Biochemist: The target is the fungal mitochondrial 10 kDa heat shock protein: MSTALKSIKSLAPLLDRVLVQRIKAETRTAAGIYLPESSVKELNEARVLAVGPGGLDKDGKRVSCGVQAGDKVLIPQYGGSPVKVGEEEYTLFRDHDILAKINE

The starting binder is a nanobody: QVKLQQSGGGLVQPGGSLRLSCAASESDDFIYLWGWYRQAPGNQRELVATISFNDNTNYADSVKGRFTISRDNAKNTVYLQMNNLEPGDTAVYYCNLRIIRPNGRTKDYWGQGTQVTVSS

Co-folded model of the target and the binder:
Amino acid sequence: MSTALKSIKSLAPLLDRVLVQRIKAETRTAAGIYLPESSVKELNEARVLAVGPGGLDKDGKRVSCGVQAGDKVLIPQYGGSPVKVGEEEYTLFRDHDILAKINE
Amino acid sequence: QVKLQQSGGGLVQPGGSLRLSCAASESDDFIYLWGWYRQAPGNQRELVATISFNDNTNYADSVKGRFTISRDNAKNTVYLQMNNLEPGDTAVYYCNLRIIRPNGRTKDYWGQGTQVTVSS
Repeated sequence: MSTALKSIKSLAPLLDRVLVQRIKAETRTAAGIYLPESSVKELNEARVLAVGPGGLDKDGKRVSCGVQAGDKVLIPQYGGSPVKVGEEEYTLFRDHDILAKINE
Repeated sequence: QVKLQQSGGGLVQPGGSLRLSCAASESDDFIYLWGWYRQAPGNQRELVATISFNDNTNYADSVKGRFTISRDNAKNTVYLQMNNLEPGDTAVYYCNLRIIRPNGRTKDYWGQGTQVTVSS
């Protein structure tokens, strides 16, 4: 019997999975004009919160993820596995599906 | 606002050990990443080690095998155990923590810094 997930802090990504939180667009322009929700463009940038230990290669050797907690990343517009905890939304991606690391 | 109180540091001979501590005030924010950074005079601040809320660790190549980051959730404290210290480890060490808000944006908090000097 599974228990309900009470906090994202209880989730540990397995293999090469990467937990991200999508960075949401501002609802106001620089001039302070309030945008309707339907006109807010979804960003495909996210912050890496946690990474799994890495997948295995054909020889069973651990291959670390290409990103680490703290990284800002570019993700596909679609895809990933959503994880909802209360009102908060997170997404799991496979390491290889993350498009790029955004250098800050 | 989160306040950070660092302790530890000081003067040590090569080959010695030190343990740095960084205690955070209580906060309702989601602290997802803790870190230690260091800066020697004339150099850029560099990452030493990080630990995530799910205990993923990452270390700079220069300190792997010698330094260990850990945290104690009950005390809201992060530690850096530094073994086999070298003169090149001499720097001001800063602790950092990073929160993330539901909109995906982050904020960093920094400790005041503590001097570590490795010299005979």

With both chains numbered sequentially, how does it sit?

Structural biologist: These structures and outcomes are all computed, and none has been confirmed by experiment. In CDR1, F30 rests on the target's helical I8 and K9. In CDR2, F53 lies against target K9, L49 and A50, while N56 and N58 hydrogen bond to target V51 and Q68. CDR3 sets I100 against target Q21, R47 and L49, and pairs the backbone of N103 with that of target K24.

Biochemist: Each trial mutates the best binder so far, the template. Take Y to S at position 32, where the tyrosine touches target L49 and G70. Which binds more strongly, variant or template?

Structural biologist: Neither; the predictions look equivalent, so the template stays. Serine makes no lasting contact, but neighboring I31 takes over from F30 against target I8 and K9, which may compensate.

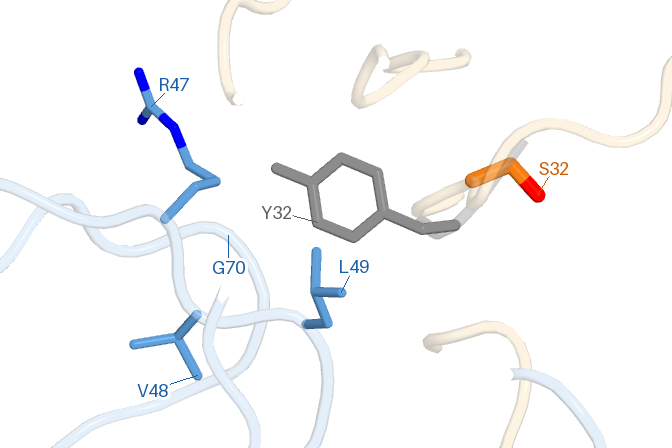
Y to S at position 32 near target R47, V48, L49 and G70, with the old side chain gray, the new one orange and target residues blue. The close-ups each come from a single predicted structure, whose polar contacts are dashed; a bond that most other predictions lack is treated as absent in the text.

Biochemist: Now Y to R at position 32, with N to G at position 103 in CDR3, where the backbone pairs with target K24. Which way does affinity shift?

Structural biologist: Upward, by prediction, and this becomes the template. R32 has no steady partner, but binder I31 settles on target K9 and L49. G103 keeps the K24 pairing and adds a backbone hydrogen bond to target Q21. Glycine's flexibility may help the loop fit, though neither mutation can be credited alone.

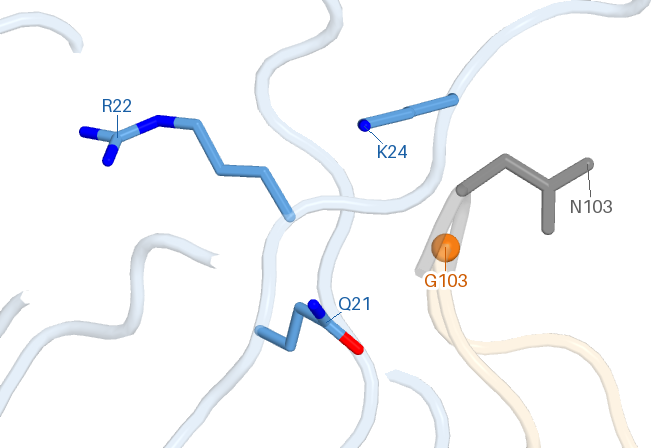
N to G at position 103, with target Q21, R22 and K24.

Biochemist: Where does L to N at position 33 land? The leucine rests on target A69.

Structural biologist: Below the template in the prediction. Asparagine only grazes target A69 and G70. A polar amide is probably a poor cover for alanine's methyl group, and a new salt bridge from binder R98 to target E104 does not make up the difference.

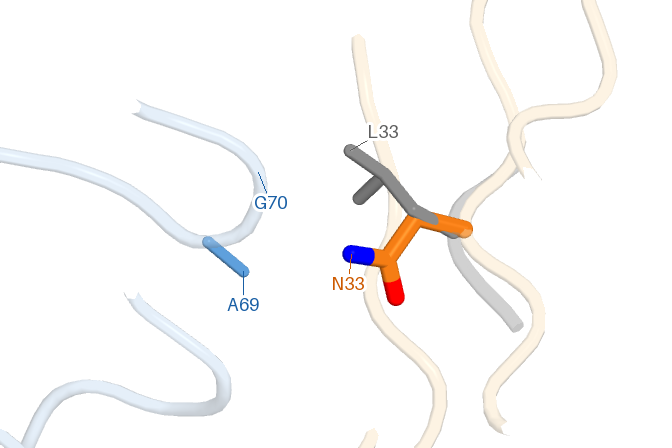
L to N at position 33, with target A69 and G70.

Biochemist: In the template, N54 of CDR2 hydrogen bonds to the backbone of target V51. How does N to R at position 54 rank?

Structural biologist: The template is predicted to bind more strongly. Arginine reaches the backbone of target K9 and touches A12 and A50, but gives up the bond to V51. The short amide may simply fit that backbone better.

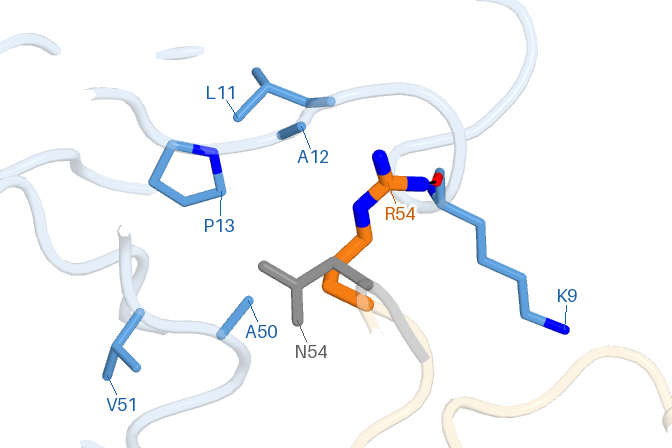
N to R at position 54, with target K9, L11, A12, P13, A50 and V51.

Biochemist: N56 now just leans on target V51. What does N to V at position 56 do to affinity?

Structural biologist: It is predicted to rise, and the valine is carried forward. It touches the same target V51, so the likely gain is a nonpolar side chain meeting a nonpolar partner, with no amide to strip of water.

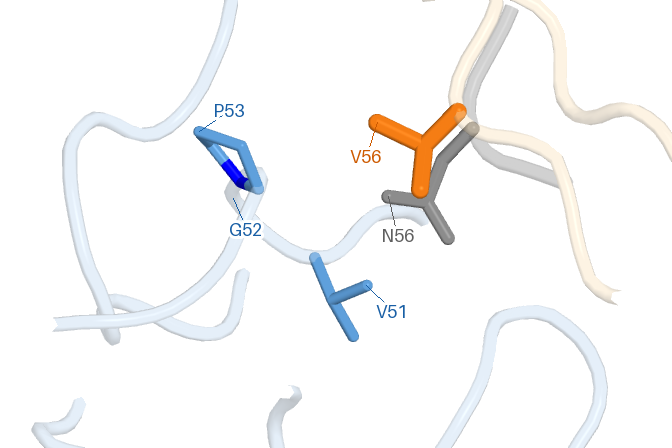
N to V at position 56, with target V51, G52 and P53.

Biochemist: The backbone of binder G104 hydrogen bonds to target Q21 and R47. Where does G to N at position 104 fall?

Structural biologist: Far below the template, as modelled. Asparagine presses against target I23 and R47, and both backbone bonds disappear. The loop may need glycine's small size or unusual backbone angles to lie this close.

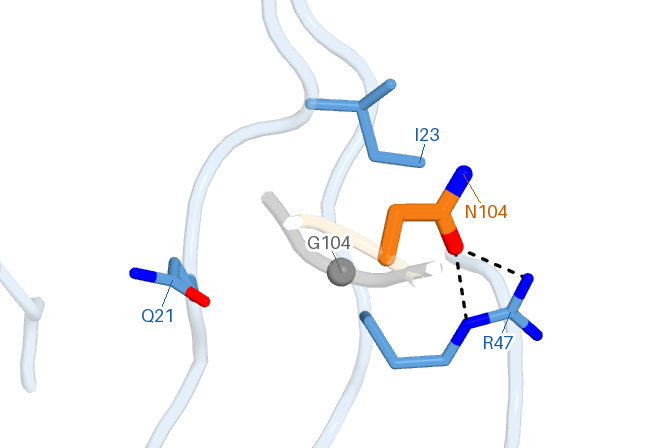
G to N at position 104, with target Q21, I23 and R47.

Biochemist: Try N to F at position 54, replacing the amide bonded to target V51. Which is stronger?

Structural biologist: The template, by prediction. The ring spreads over target K9, L11, A12, P13 and A50 but cannot make that hydrogen bond. Binder F53 also leaves target A50, and V56 leaves V51, so the bulk seems to unseat its neighbors.

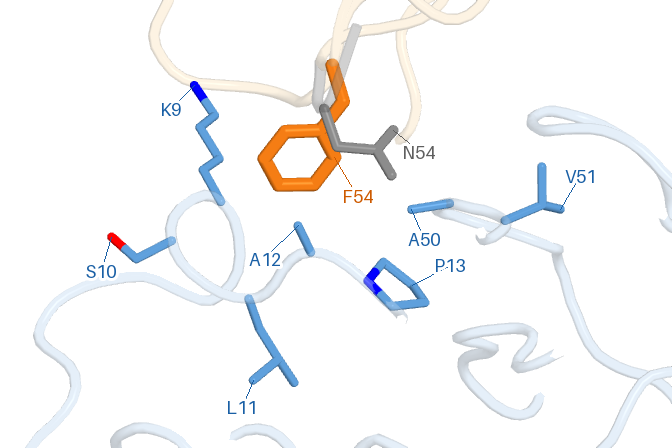
N to F at position 54, with target K9 through P13, A50 and V51.

Biochemist: And G to D at position 104, where the glycine bonds to target Q21 and R47? Up or down?

Structural biologist: Down; predicted affinity drops. One might expect aspartate to pair with target R47, but it holds no steady contact and the backbone bonds go. Loop shape apparently matters more than charge.

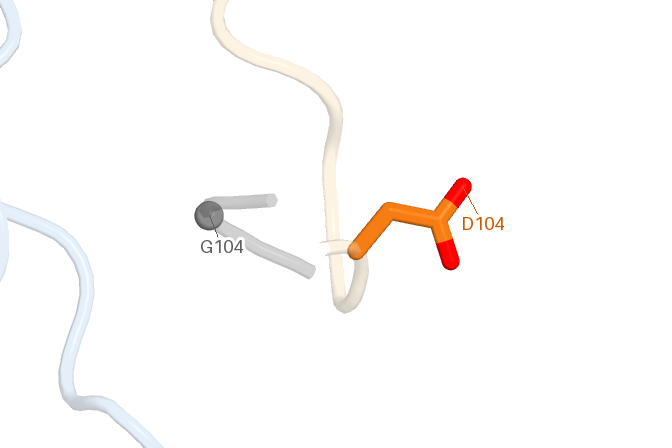
G to D at position 104, with the old binder laid onto the new pose and no target residue close enough to draw.

Biochemist: Binder R98 hydrogen bonds to the backbone of target G70 and sits near the like-charged R47. Where does R to K at position 98 land?

Structural biologist: On par in the prediction, so arginine stays. Lysine rests on target G70 without the hydrogen bond or the close approach to R47. Losing an attraction and a repulsion may cancel out.

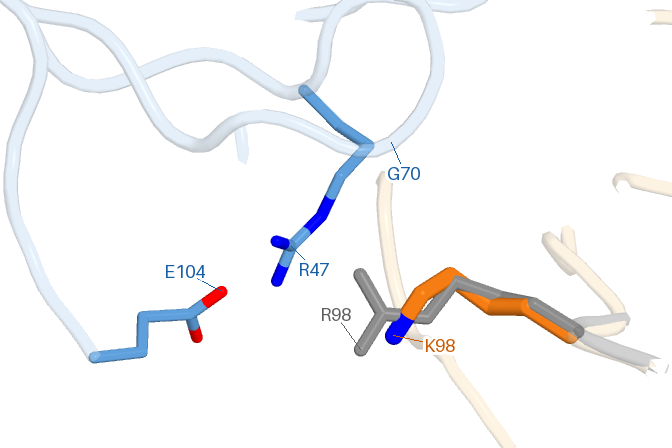
R to K at position 98, with target R47, G70 and E104.

Biochemist: Rank G to K at position 104 together with T to I at position 106. The glycine bonds to target Q21 and R47, and the threonine touches R47.

Structural biologist: The template is predicted to bind far more strongly. I106 still touches target R47, but K104 finds no stable partner, and binder N58 loses target Q68. The other results at 104 make lysine the suspect, though this pair cannot establish that.

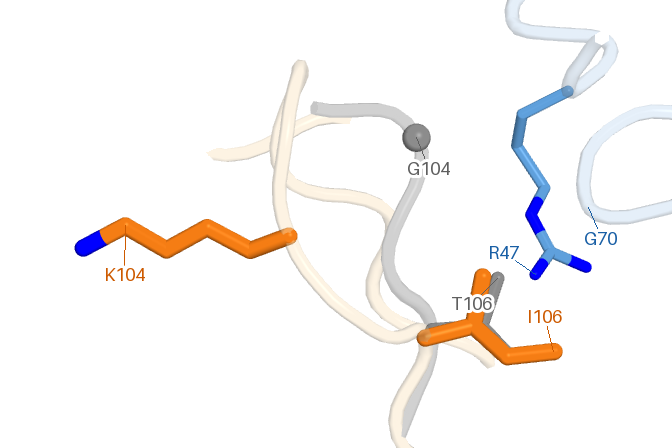
G to K at position 104 and T to I at position 106, with target R47 and G70 and the old binder laid onto the new pose.

Biochemist: Consider F to G at position 30 with P to V at position 102. By now F30 only brushes target K9, and P102 rests on target E88. Does affinity move?

Structural biologist: It is predicted to stay about level, and neither mutation is kept. Both replacements make much the same contacts, suggesting that little depends on these side chains.

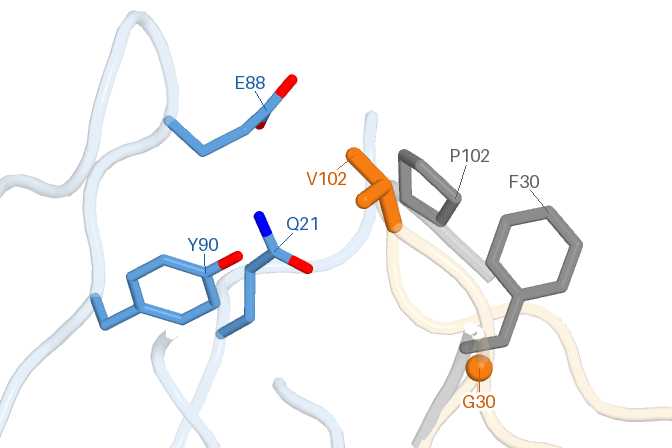
P to V at position 102 and F to G at position 30, with target Q21, E88 and Y90.

Biochemist: Where does F to L at position 53 come out? The ring lies on target K9 and A50.

Structural biologist: Below the template, as computed. Leucine keeps target K9 but loses A50. The broader ring probably spans the gap from helix to strand better.

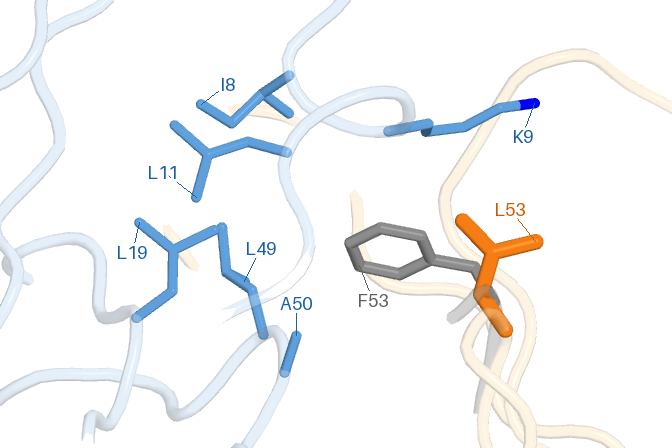
F to L at position 53, with target I8, K9, L11, L19, L49 and A50.

Biochemist: How does N to Y at position 54 rank, again replacing the partner of target V51?

Structural biologist: The template is far stronger in the prediction. Tyrosine covers the same patch as phenylalanine and hydrogen bonds to the backbone of target K9, L11 and A12. Yet the V51 bond is gone, and binder V56 also lets go of V51. Losing that anchor fits all three substitutions, though the contacts do not explain why tyrosine fares worst.

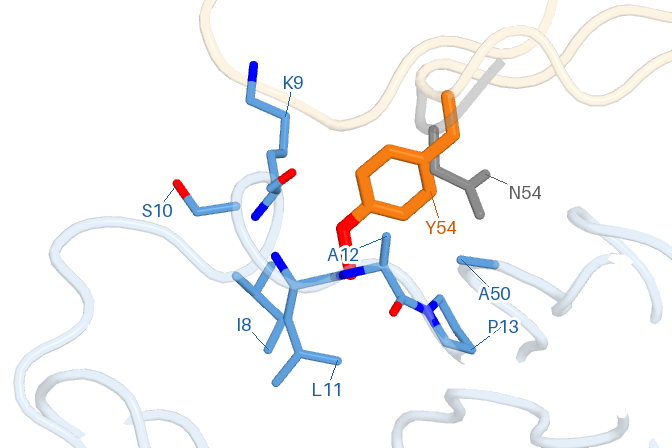
N to Y at position 54, with target I8 through P13 and A50.

Biochemist: Binder R105 scarcely reaches target K24 in the template. Which way does R to I at position 105 shift affinity?

Structural biologist: Neither way, by prediction, so arginine remains. Isoleucine has no lasting contact, and there was probably little to lose.

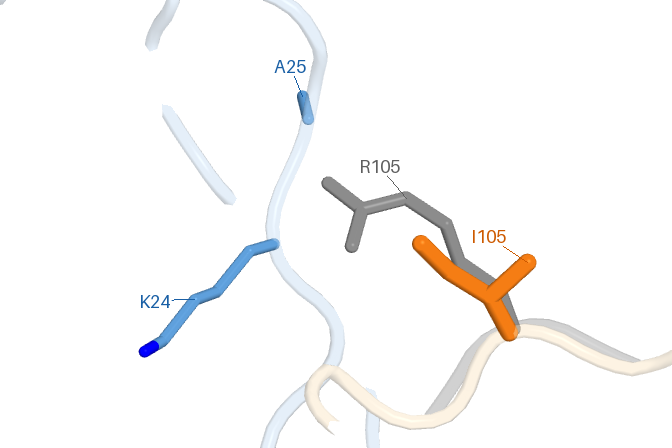
R to I at position 105, with target K24 and A25.

Biochemist: Binder R101 only skims target Q21. Where does R to Y at position 101 land?

Structural biologist: Above the template in the prediction, and it takes over. Tyrosine also just skims target Q21, and binder G104 loses its bond to that residue while keeping R47. The contacts do not explain the gain.

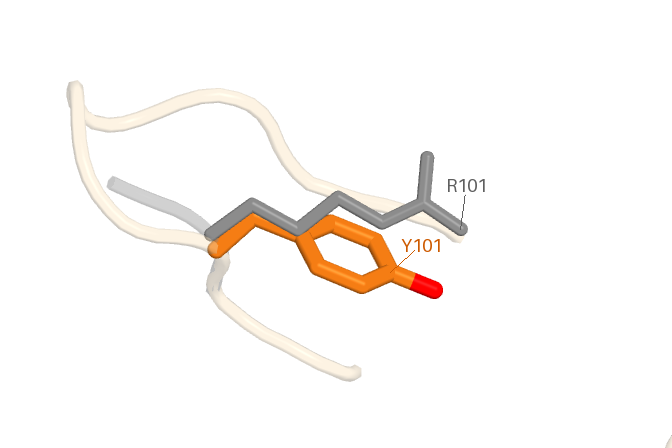
R to Y at position 101, with no target residue close enough to draw.

Biochemist: On this template, rank L to N at position 33, where leucine still covers target A69.

Structural biologist: The template is predicted to be stronger. As before, asparagine hardly meets target A69 and G70. Binder T50 gains a hydrogen bond to target Q68, but the nonpolar contact seems worth more.

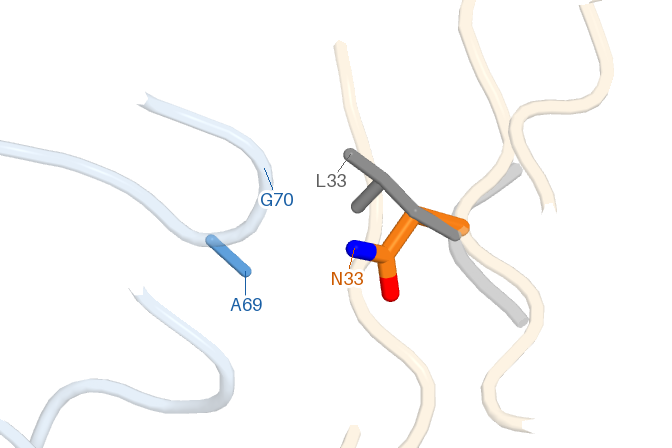
L to N at position 33, with target A69 and G70.

Biochemist: Take D to G at position 29 with G to Q at position 104. Their backbones bond to target K9 and R47, respectively. What happens to affinity?

Structural biologist: It falls sharply in the prediction. G29 loses its contact. Q104 keeps the R47 bond, adds one to the backbone of target R22 and touches Q21, I23 and R47. But the pose shifts, breaking the bonds from binder N58 to target Q68 and from R98 to target G70. Making room for glutamine may be responsible, although position 29 could contribute.

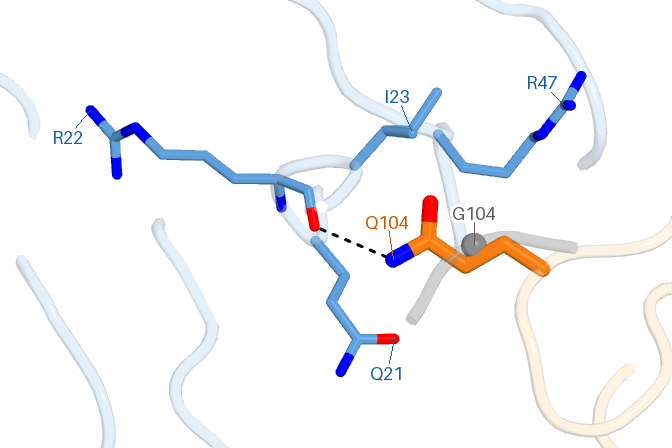
G to Q at position 104, with target Q21, R22, I23 and R47.

Biochemist: Where does F to E at position 30 fall, with the ring just brushing target K9?

Structural biologist: On par by prediction, and phenylalanine stays. Glutamate is equally peripheral and forms no salt bridge with target K9, so opposite charge alone seems to offer little.

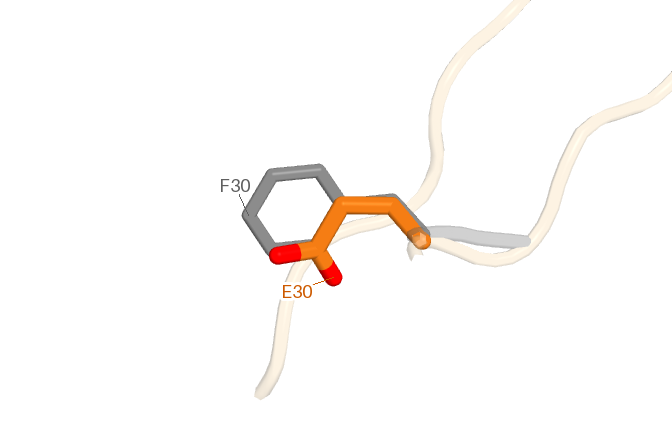
F to E at position 30, with no target residue close enough to draw.

Biochemist: Rank G to W at position 103, whose backbone bonds to target Q21 and K24.

Structural biologist: The template is predicted to bind more strongly. Tryptophan keeps the Q21 bond but lies against K24 instead of pairing with its backbone, and binder I100 loses target R47. Its bulk probably distorts the loop.

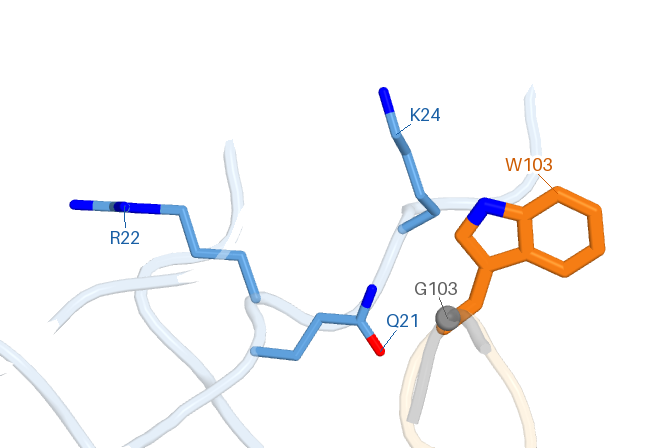
G to W at position 103, with target Q21, R22 and K24.

Biochemist: Which design is best overall?

Structural biologist: The one carrying Y to R at position 32, N to V at 56, R to Y at 101 and N to G at 103. It is predicted to bind far better than the start, with a confidently modelled interface.

Its sequence is: QVKLQQSGGGLVQPGGSLRLSCAASESDDFIRLWGWYRQAPGNQRELVATISFNDVTNYADSVKGRFTISRDNAKNTVYLQMNNLEPGDTAVYYCNLRIIYPGGRTKDYWGQGTQVTVSS

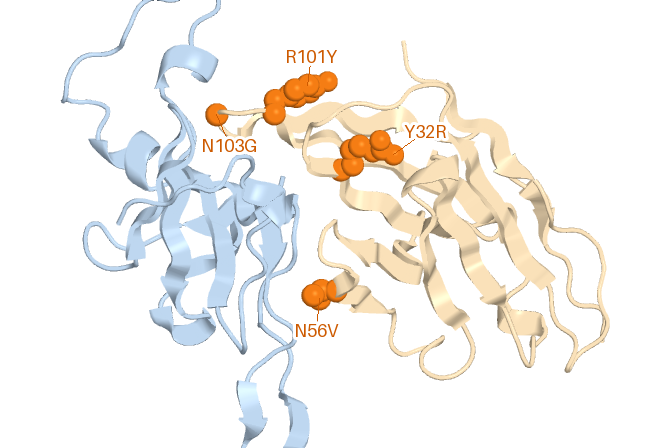
The whole final complex, with the target pale blue, the binder pale orange and side chains that differ from the start as orange spheres.

Biochemist: So what does this target want from a binder?

Structural biologist: The predictions favor nonpolar side chains on its nonpolar patches: leucine at 33 on target A69, phenylalanine at 53 across K9 and A50, and valine at 56 on V51. They favor asparagine at 54, bonded to the V51 backbone, and glycines at 103 and especially 104, laying the binder's backbone against target Q21, K24 and R47. Tyrosine at 101 is preferred to arginine for unclear reasons.

Binder I31 and I100 on target L49, and N58 on target Q68, also support the modelled interface, though no trial mutates them. Positions 30 and 105 look tolerant, and 98 accepts lysine. The predictions argue against a polar amide at 33, bulk at 54 or 103, and a side chain at 104, even when the substitution brings new contacts.